User: The target is an HMA domain-containing protein from Aequorivita, possibly just one domain of it, and the binder is a nanobody.

Target sequence: MFELTTLDLNQTTTLNQQVLVFGSNIDTQLKETVVKVLLQDLPGVTDISVDRDNWERILRLECNPEVPSDLVVAKVRSIGFKCYELVG

Starting nanobody: EVQLVESGGGLVQPGGSLRLSCVGSGRTFILYNVGWYRQAPGQEPEFLARIEVLDNTDYADSVKGRFTISRDLAKSTVYLQMDYLKPEDTAVYYCNAVNVVTGAEAWGQGTQVTVSS

Modelled complex:
């Protein structure tokens, strides 16, 4: 069906991951579970973790490089959370 | 999308109690605000209670203090505990769920509650 050259090169590129890191108010197991379910349906997300012990309640995403951080912020805010990308 | 199944209705004497259950299907059920409504024959549907995604609750004045909404996430179930039931609580009770991301809405088929001697 497809030639190896075009799609395979793009497939290799799409396996690269970025890490996005956000501050939040995710301070309970319920909030963590909600945000994980919310973001698991977002295309390109491969891992979601929350450090609730950190004072900023760090939300960490591993995802495809094409996932915009602004999209993540907007989605998380849309269900009532605080969320802001951490500069770095 | 999400399907809802109510249970727990039945015949109860005045002053009695019932607990209704609304079981939701699918992994995204946790992203729904879930509520209870009732409708008696010839009446408009009446909002009773809602539990939001982050566990905030809201009650109609007519049932405040007598009805309690709660959720068990492990069982994908929302409950309506109904205490001090009166004949005027007789109705079909419906579970409603609204996805807070998409706005998608689902209704159960209803469960009959009859309060009579």
């Amino acid at each position: 069906m497809f030639e190896l050259t075009t799609l395979d090169l793009n497939q290799t590129t799409t396996l690269n991951q970025q890490v996005l890191v956000f501050g939040s108010n995710i301070d309970t197991q319920l909030k963590e579970t909600v945000v994980k379910v919310l973001l698991q349906d977002l295309p390109g997300v491969t891992d979601i973790s929350v450090d609730r012990d950190n004072w900023e309640r760090i939300l960490r995403l591993e995802c495809n490089p094409e996932v915009p951080s602004d999209l993540v912020v907007a989605k998380v805010r849309s269900i009532g959370f605080k969320c802001y990308e951490l500069v770095g | 999308e999400v399907q809802l199944v109510e249970s727990g209705g039945g015949l109860v004497q005045p002053g009695g109690s019932l607990r209704l259950s609304c079981v939701g299907s699918g992994r995204t059920f946790i992203l729904y605000n879930v509520g209870w409504y009732r409708q008696a024959p010839g009446q408009e549907p009446e909002f009773l209670a809602r539990i939001e995604v982050l566990d905030n609750t809201d009650y109609a004045d007519s049932v405040k203090g007598r009805f309690t909404i709660s959720r068990d996430l492990a069982k994908s179930t929302v409950y309506l505990q109904m205490d001090y039931l009166k004949p005027e609580d007789t109705a079909v009770y419906y579970c409603n769920a609204v996805n807070v991301v998409t706005g998608a809405e689902a209704w159960g088929q209803g469960t009959q509650v009859t309060v009579s001697s």

How does this design sit?

Model: Numbering is sequential along each chain, rather than by an antibody scheme. In CDR1, the binder's I30 lies against target T33, V34 and V37, and its L31 against V37 and L38. In CDR2, V53 meets target V34, L54 meets F81 and D55 meets L30. Framework L73 also reaches target L30, while V100 in CDR3 rests on target I79. All structures and binding effects here are computed, not measured.

User: What does L31G+D55S+V101T do in the first round?

Model: It scores far below the starting design, which remains the parent, the design that substitutions build on. No reliable binding mode emerges. Glycine removes the side chain that covered target V37 and L38, a plausible cost, but the changes beside target L30 (D55S) and I79 (V101T) may also contribute.

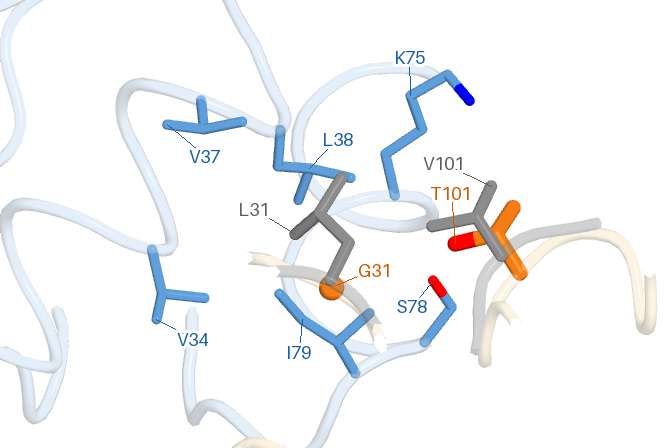
L31G and V101T laid onto the earlier pose near target V37, L38 and I79, with old side chains gray, new ones orange and target residues blue. In every panel, a dashed line is a polar contact in that particular model; the text goes by what most predictions agree on, which may be fewer bonds.

User: And L54Y?

Model: Predicted affinity is far lower, and the binder's placement becomes uncertain. The leucine lay against target F81. Tyrosine's bulk or its polar hydroxyl may be hard to accommodate there.

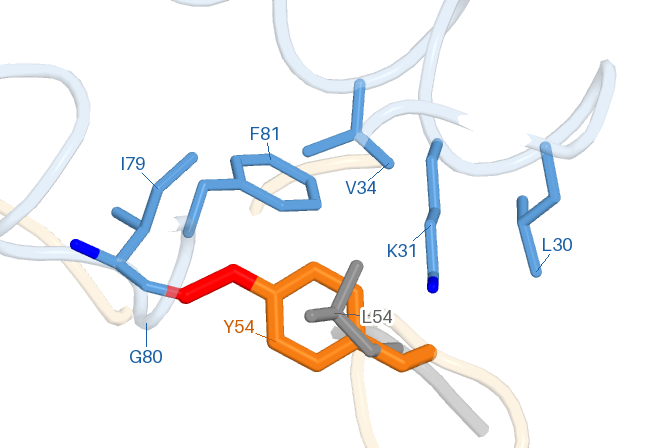
L54Y with target L30, K31, V34 and F81.

User: What about V101A in CDR3?

Model: It comes out ahead in the prediction and becomes the parent. Valine only grazed target L38, K75 and I79, and alanine still brushes L38 and I79. Elsewhere, binder R27 gains a salt bridge to target D41 and binder L31 reaches V34, while L73 leaves target L30. The smaller side chain may let the nanobody settle differently.

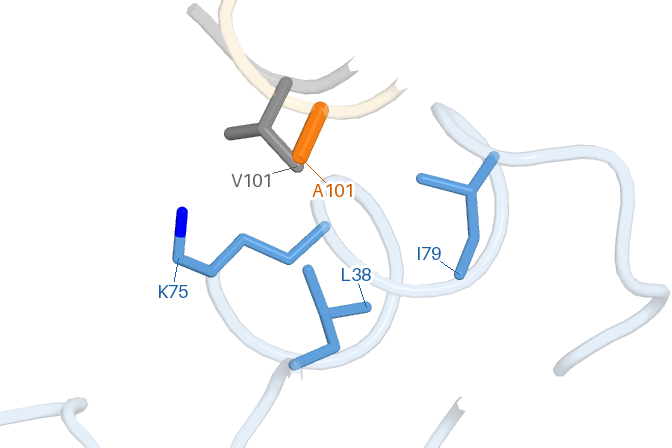
V101A beside target L38, K75 and I79.

User: How does R27K+L54I fare?

Model: It is inferior by the score, so the parent stays. Lysine in CDR1 loses the salt bridge to target D41 and only skims V37. Isoleucine keeps target F81 but lets go of K31, and binder L31 loses V34. Either substitution could be responsible.

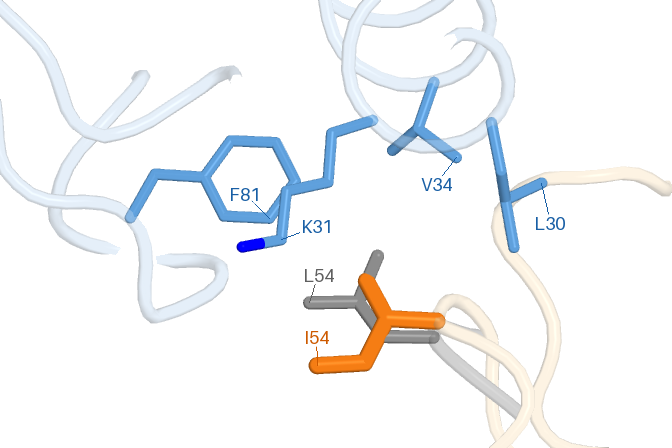
L54I among target L30, K31, V34 and F81.

User: And R27L+V53A?

Model: This pair falls far behind in the prediction, with no dependable model of the complex. Leucine cannot form a salt bridge with target D41, and alanine offers V34 less hydrophobic surface than valine did. Their effects cannot be separated.

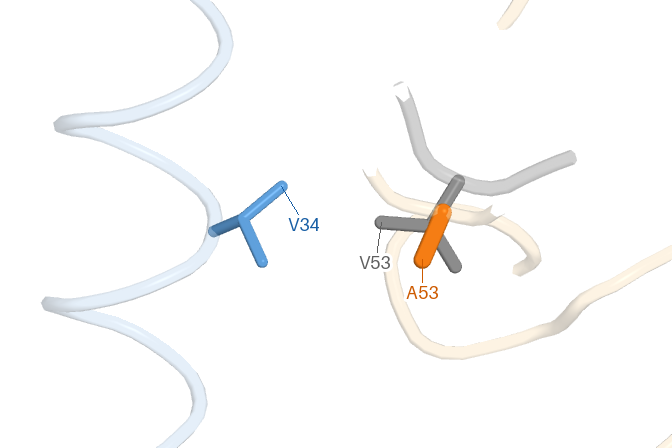
V53A next to target V34.

User: What happens with L31M+L54F?

Model: It scores below the parent and is dropped. Phenylalanine adds target L30 and V34 to leucine's K31 and F81, and binder I30 picks up target L30. Methionine keeps target V37 and L38 but loses V34. That loss might outweigh the gains, though the contacts alone don't settle it.

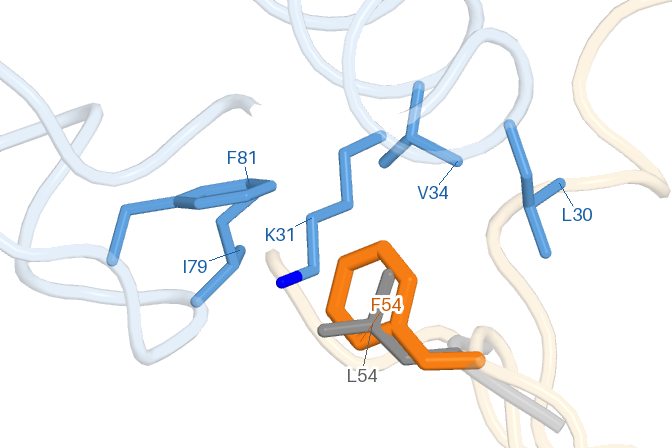
L54F with target L30, K31, V34 and F81.

User: What about L54S alone?

Model: Its predicted affinity is much lower, and no convincing docking is found. Leucine spanned target K31 and F81. Serine is small and polar, so this patch probably needs a larger nonpolar partner.

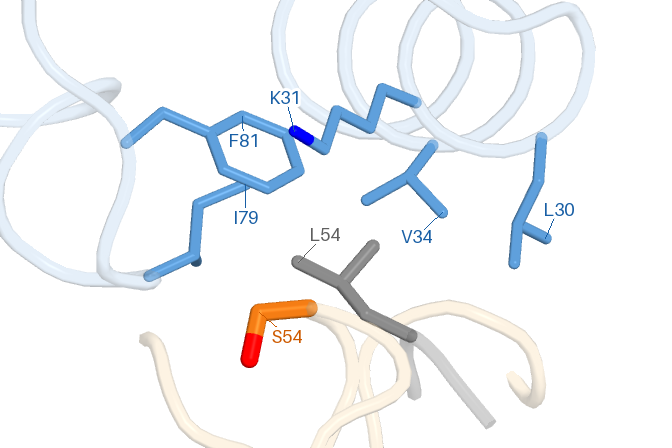
L54S near target K31, V34 and F81.

User: And D55E?

Model: It scores about level with the parent, which is kept. Glutamate leans on target L30 just as aspartate did. The charge is the same, and the extra methylene seems to matter little.

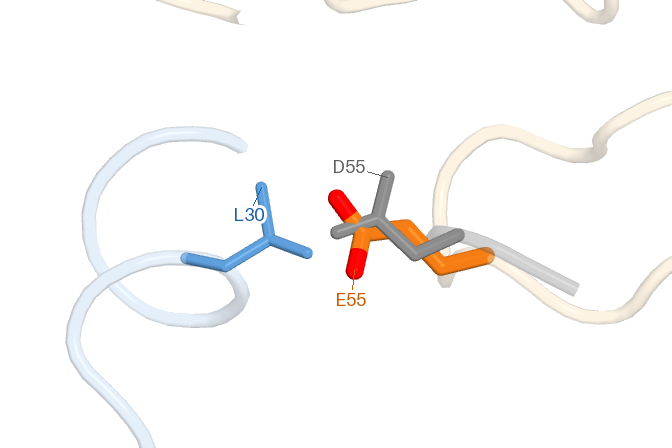
D55E beside target L30.

User: How does I30E+L31T+D55L do?

Model: By the score it is greatly inferior, and the pose cannot be trusted. The binder's I30 and L31 together covered target T33, V34, V37 and L38. A charge and a short polar side chain probably suit that mostly hydrophobic helix poorly, though D55L, beside target L30, could share the blame.

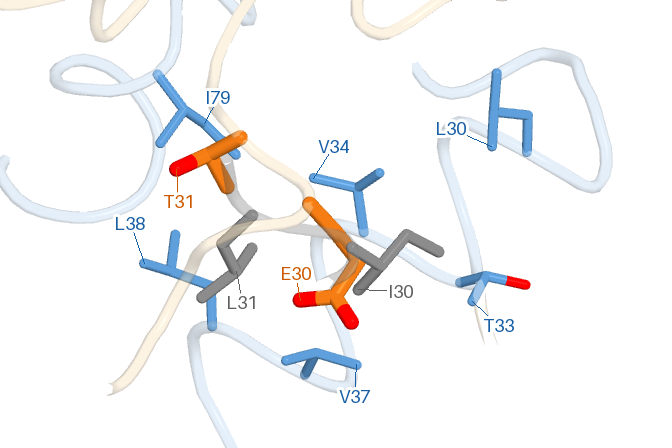
I30E and L31T facing target T33, V34, V37 and L38.

User: What about T28S+V100P+A101P?

Model: It scores far below the parent, without a well-defined complex. Binder T28 in CDR1 lightly touched target V37, V100 rested on I79, and A101 grazed L38 and I79. Consecutive prolines restrict the backbone and may distort CDR3, but no substitution is isolated here.

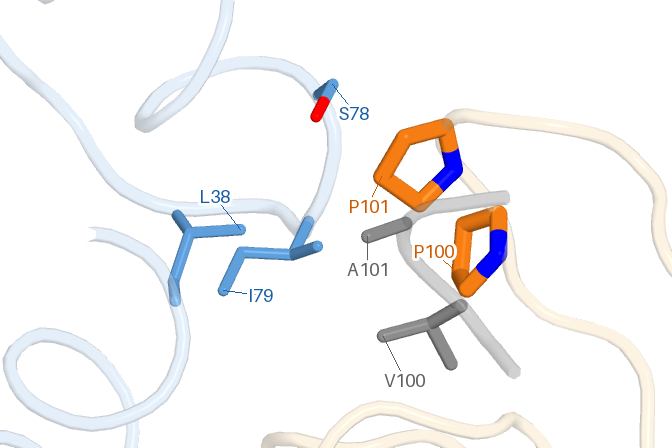
V100P and A101P near target L38, S78 and I79.

User: And R27K+V53L?

Model: Predicted affinity is higher, and this becomes the parent. Where valine met only target V34, leucine also reaches I79 and F81. Lysine trades the salt bridge for glancing contact with target V37, Q40 and D41, so that bridge appears dispensable. The wider hydrophobic contact may explain the gain, although V53L is not tested alone.

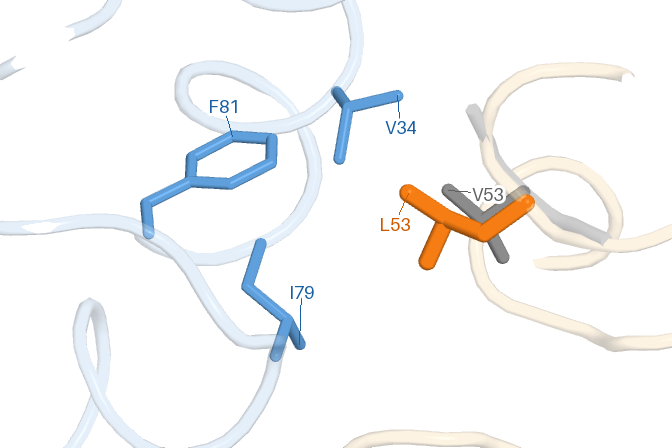
V53L with target V34, I79 and F81.

User: What does I30Y+A101T do?

Model: It comes out far behind in the prediction, with the binding mode unresolved. Tyrosine may be too bulky where isoleucine fitted against target T33, V34 and V37. Threonine also restores a branched side chain near target L38, S78 and I79, where trimming to alanine helped.

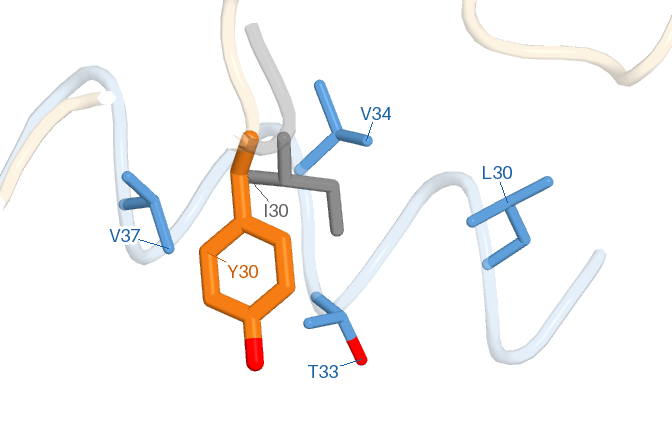
I30Y laid onto the earlier pose by target T33, V34 and V37.

User: And L53S+A101L?

Model: This is much inferior by the score and yields no credible pose. Serine removes the nonpolar bulk that met target V34, I79 and F81, while leucine may crowd the space beside L38 and I79. Either or both could matter.

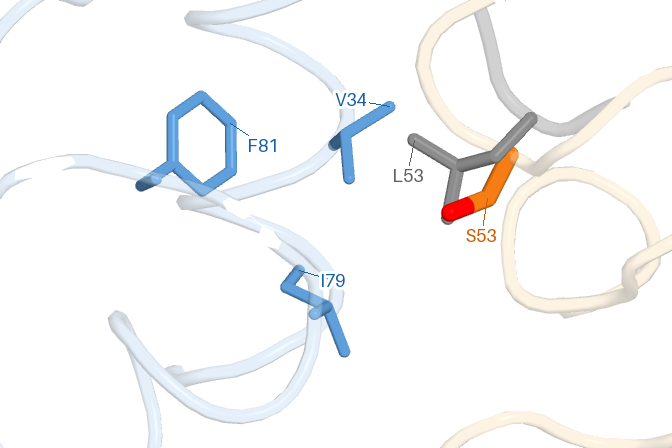
L53S near target V34, I79 and F81.

User: How about I30Q+V100L?

Model: Predicted affinity is far lower, and the binder has no clear placement. Glutamine brings a polar amide to where isoleucine met target T33, V34 and V37. Leucine changes the branching against target I79, so the cause is ambiguous.

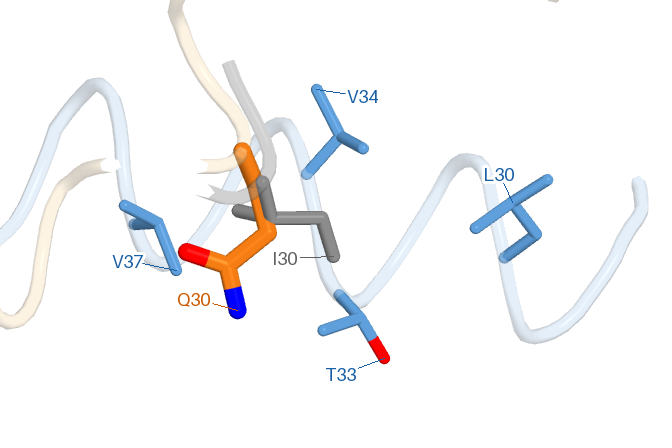
I30Q facing target T33, V34 and V37.

User: What happens with L53V+L54F+V100I?

Model: It scores above the parent and replaces it. Valine withdraws from target I79 and F81 and keeps V34. Phenylalanine retains target L30, K31 and F81 and adds V34. Isoleucine holds I79 as valine did, and binder T28 now sits firmly against V37. L54F also appeared in the lower-scoring pair with L31M, so its value may depend on its neighbours, and the credit here belongs to the combination.

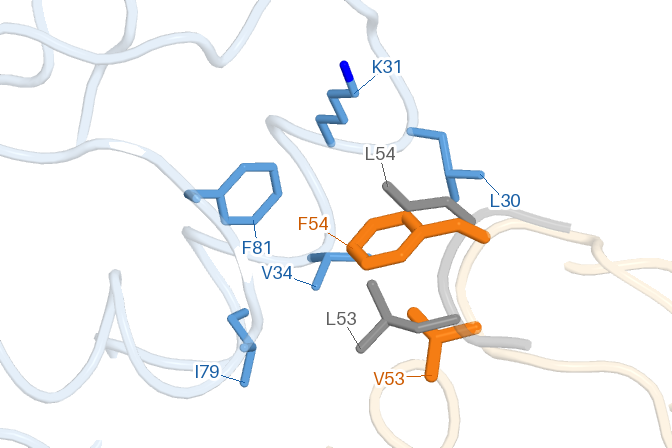
L53V and L54F with target L30, K31, V34, I79 and F81.

User: And L31V?

Model: It lands far behind in the prediction, with no reliable complex, so the parent stands. Leucine spanned target V34, V37 and L38. Valine is also hydrophobic but is shorter and branches next to the backbone, which suggests that reach and shape matter here.

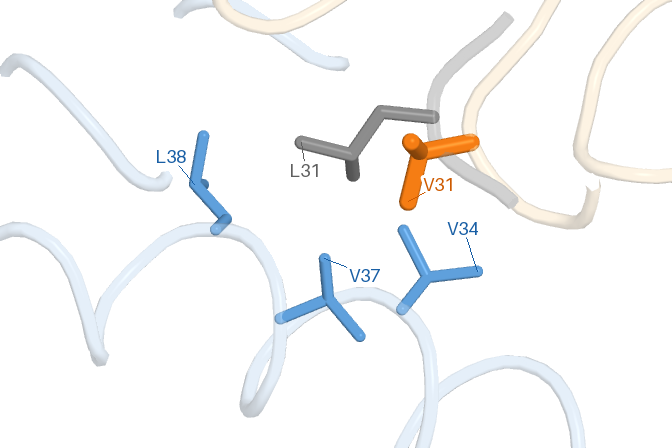
L31V against target V34, V37 and L38.

User: Which design is best overall?

Model: The one carrying R27K+L54F+V100I+V101A, with position 53 back at valine. It scores far above the start, and its interface is modelled with confidence.

Final sequence: EVQLVESGGGLVQPGGSLRLSCVGSGKTFILYNVGWYRQAPGQEPEFLARIEVFDNTDYADSVKGRFTISRDLAKSTVYLQMDYLKPEDTAVYYCNAVNIATGAEAWGQGTQVTVSS

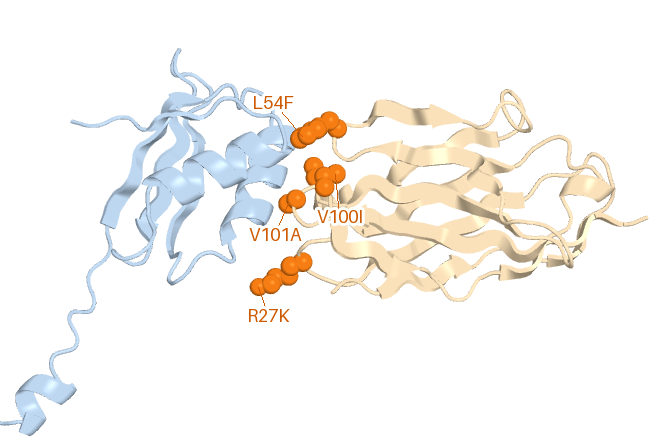
The whole final complex, with the target pale blue, the binder pale orange and side chains that differ from the start as orange spheres.

User: What does this target want from a binder?

Model: The predictions favor nonpolar side chains of the right shape over its helical residues L30, K31, T33, V34, V37, L38 and I79, and over F81 in a loop.

In CDR1, they favor keeping I30 and L31 along target V34 and V37, with T28 alongside. In CDR2, they favor valine or leucine at 53 against target V34, and leucine or, in the final combination, phenylalanine at 54 against F81. In CDR3, they favor valine or isoleucine at 100 on target I79, with a small alanine at 101. The binder's charged positions look more forgiving, since 27 can do without its salt bridge and 55 accepts either acidic residue.

The clearest things to avoid are valine at 31 and serine or tyrosine at 54, each of which sharply lowers predicted affinity alone. Polar or bulky residues at 30, small ones at 53 and prolines in CDR3 also look unfavorable, though that evidence comes only from combined substitutions.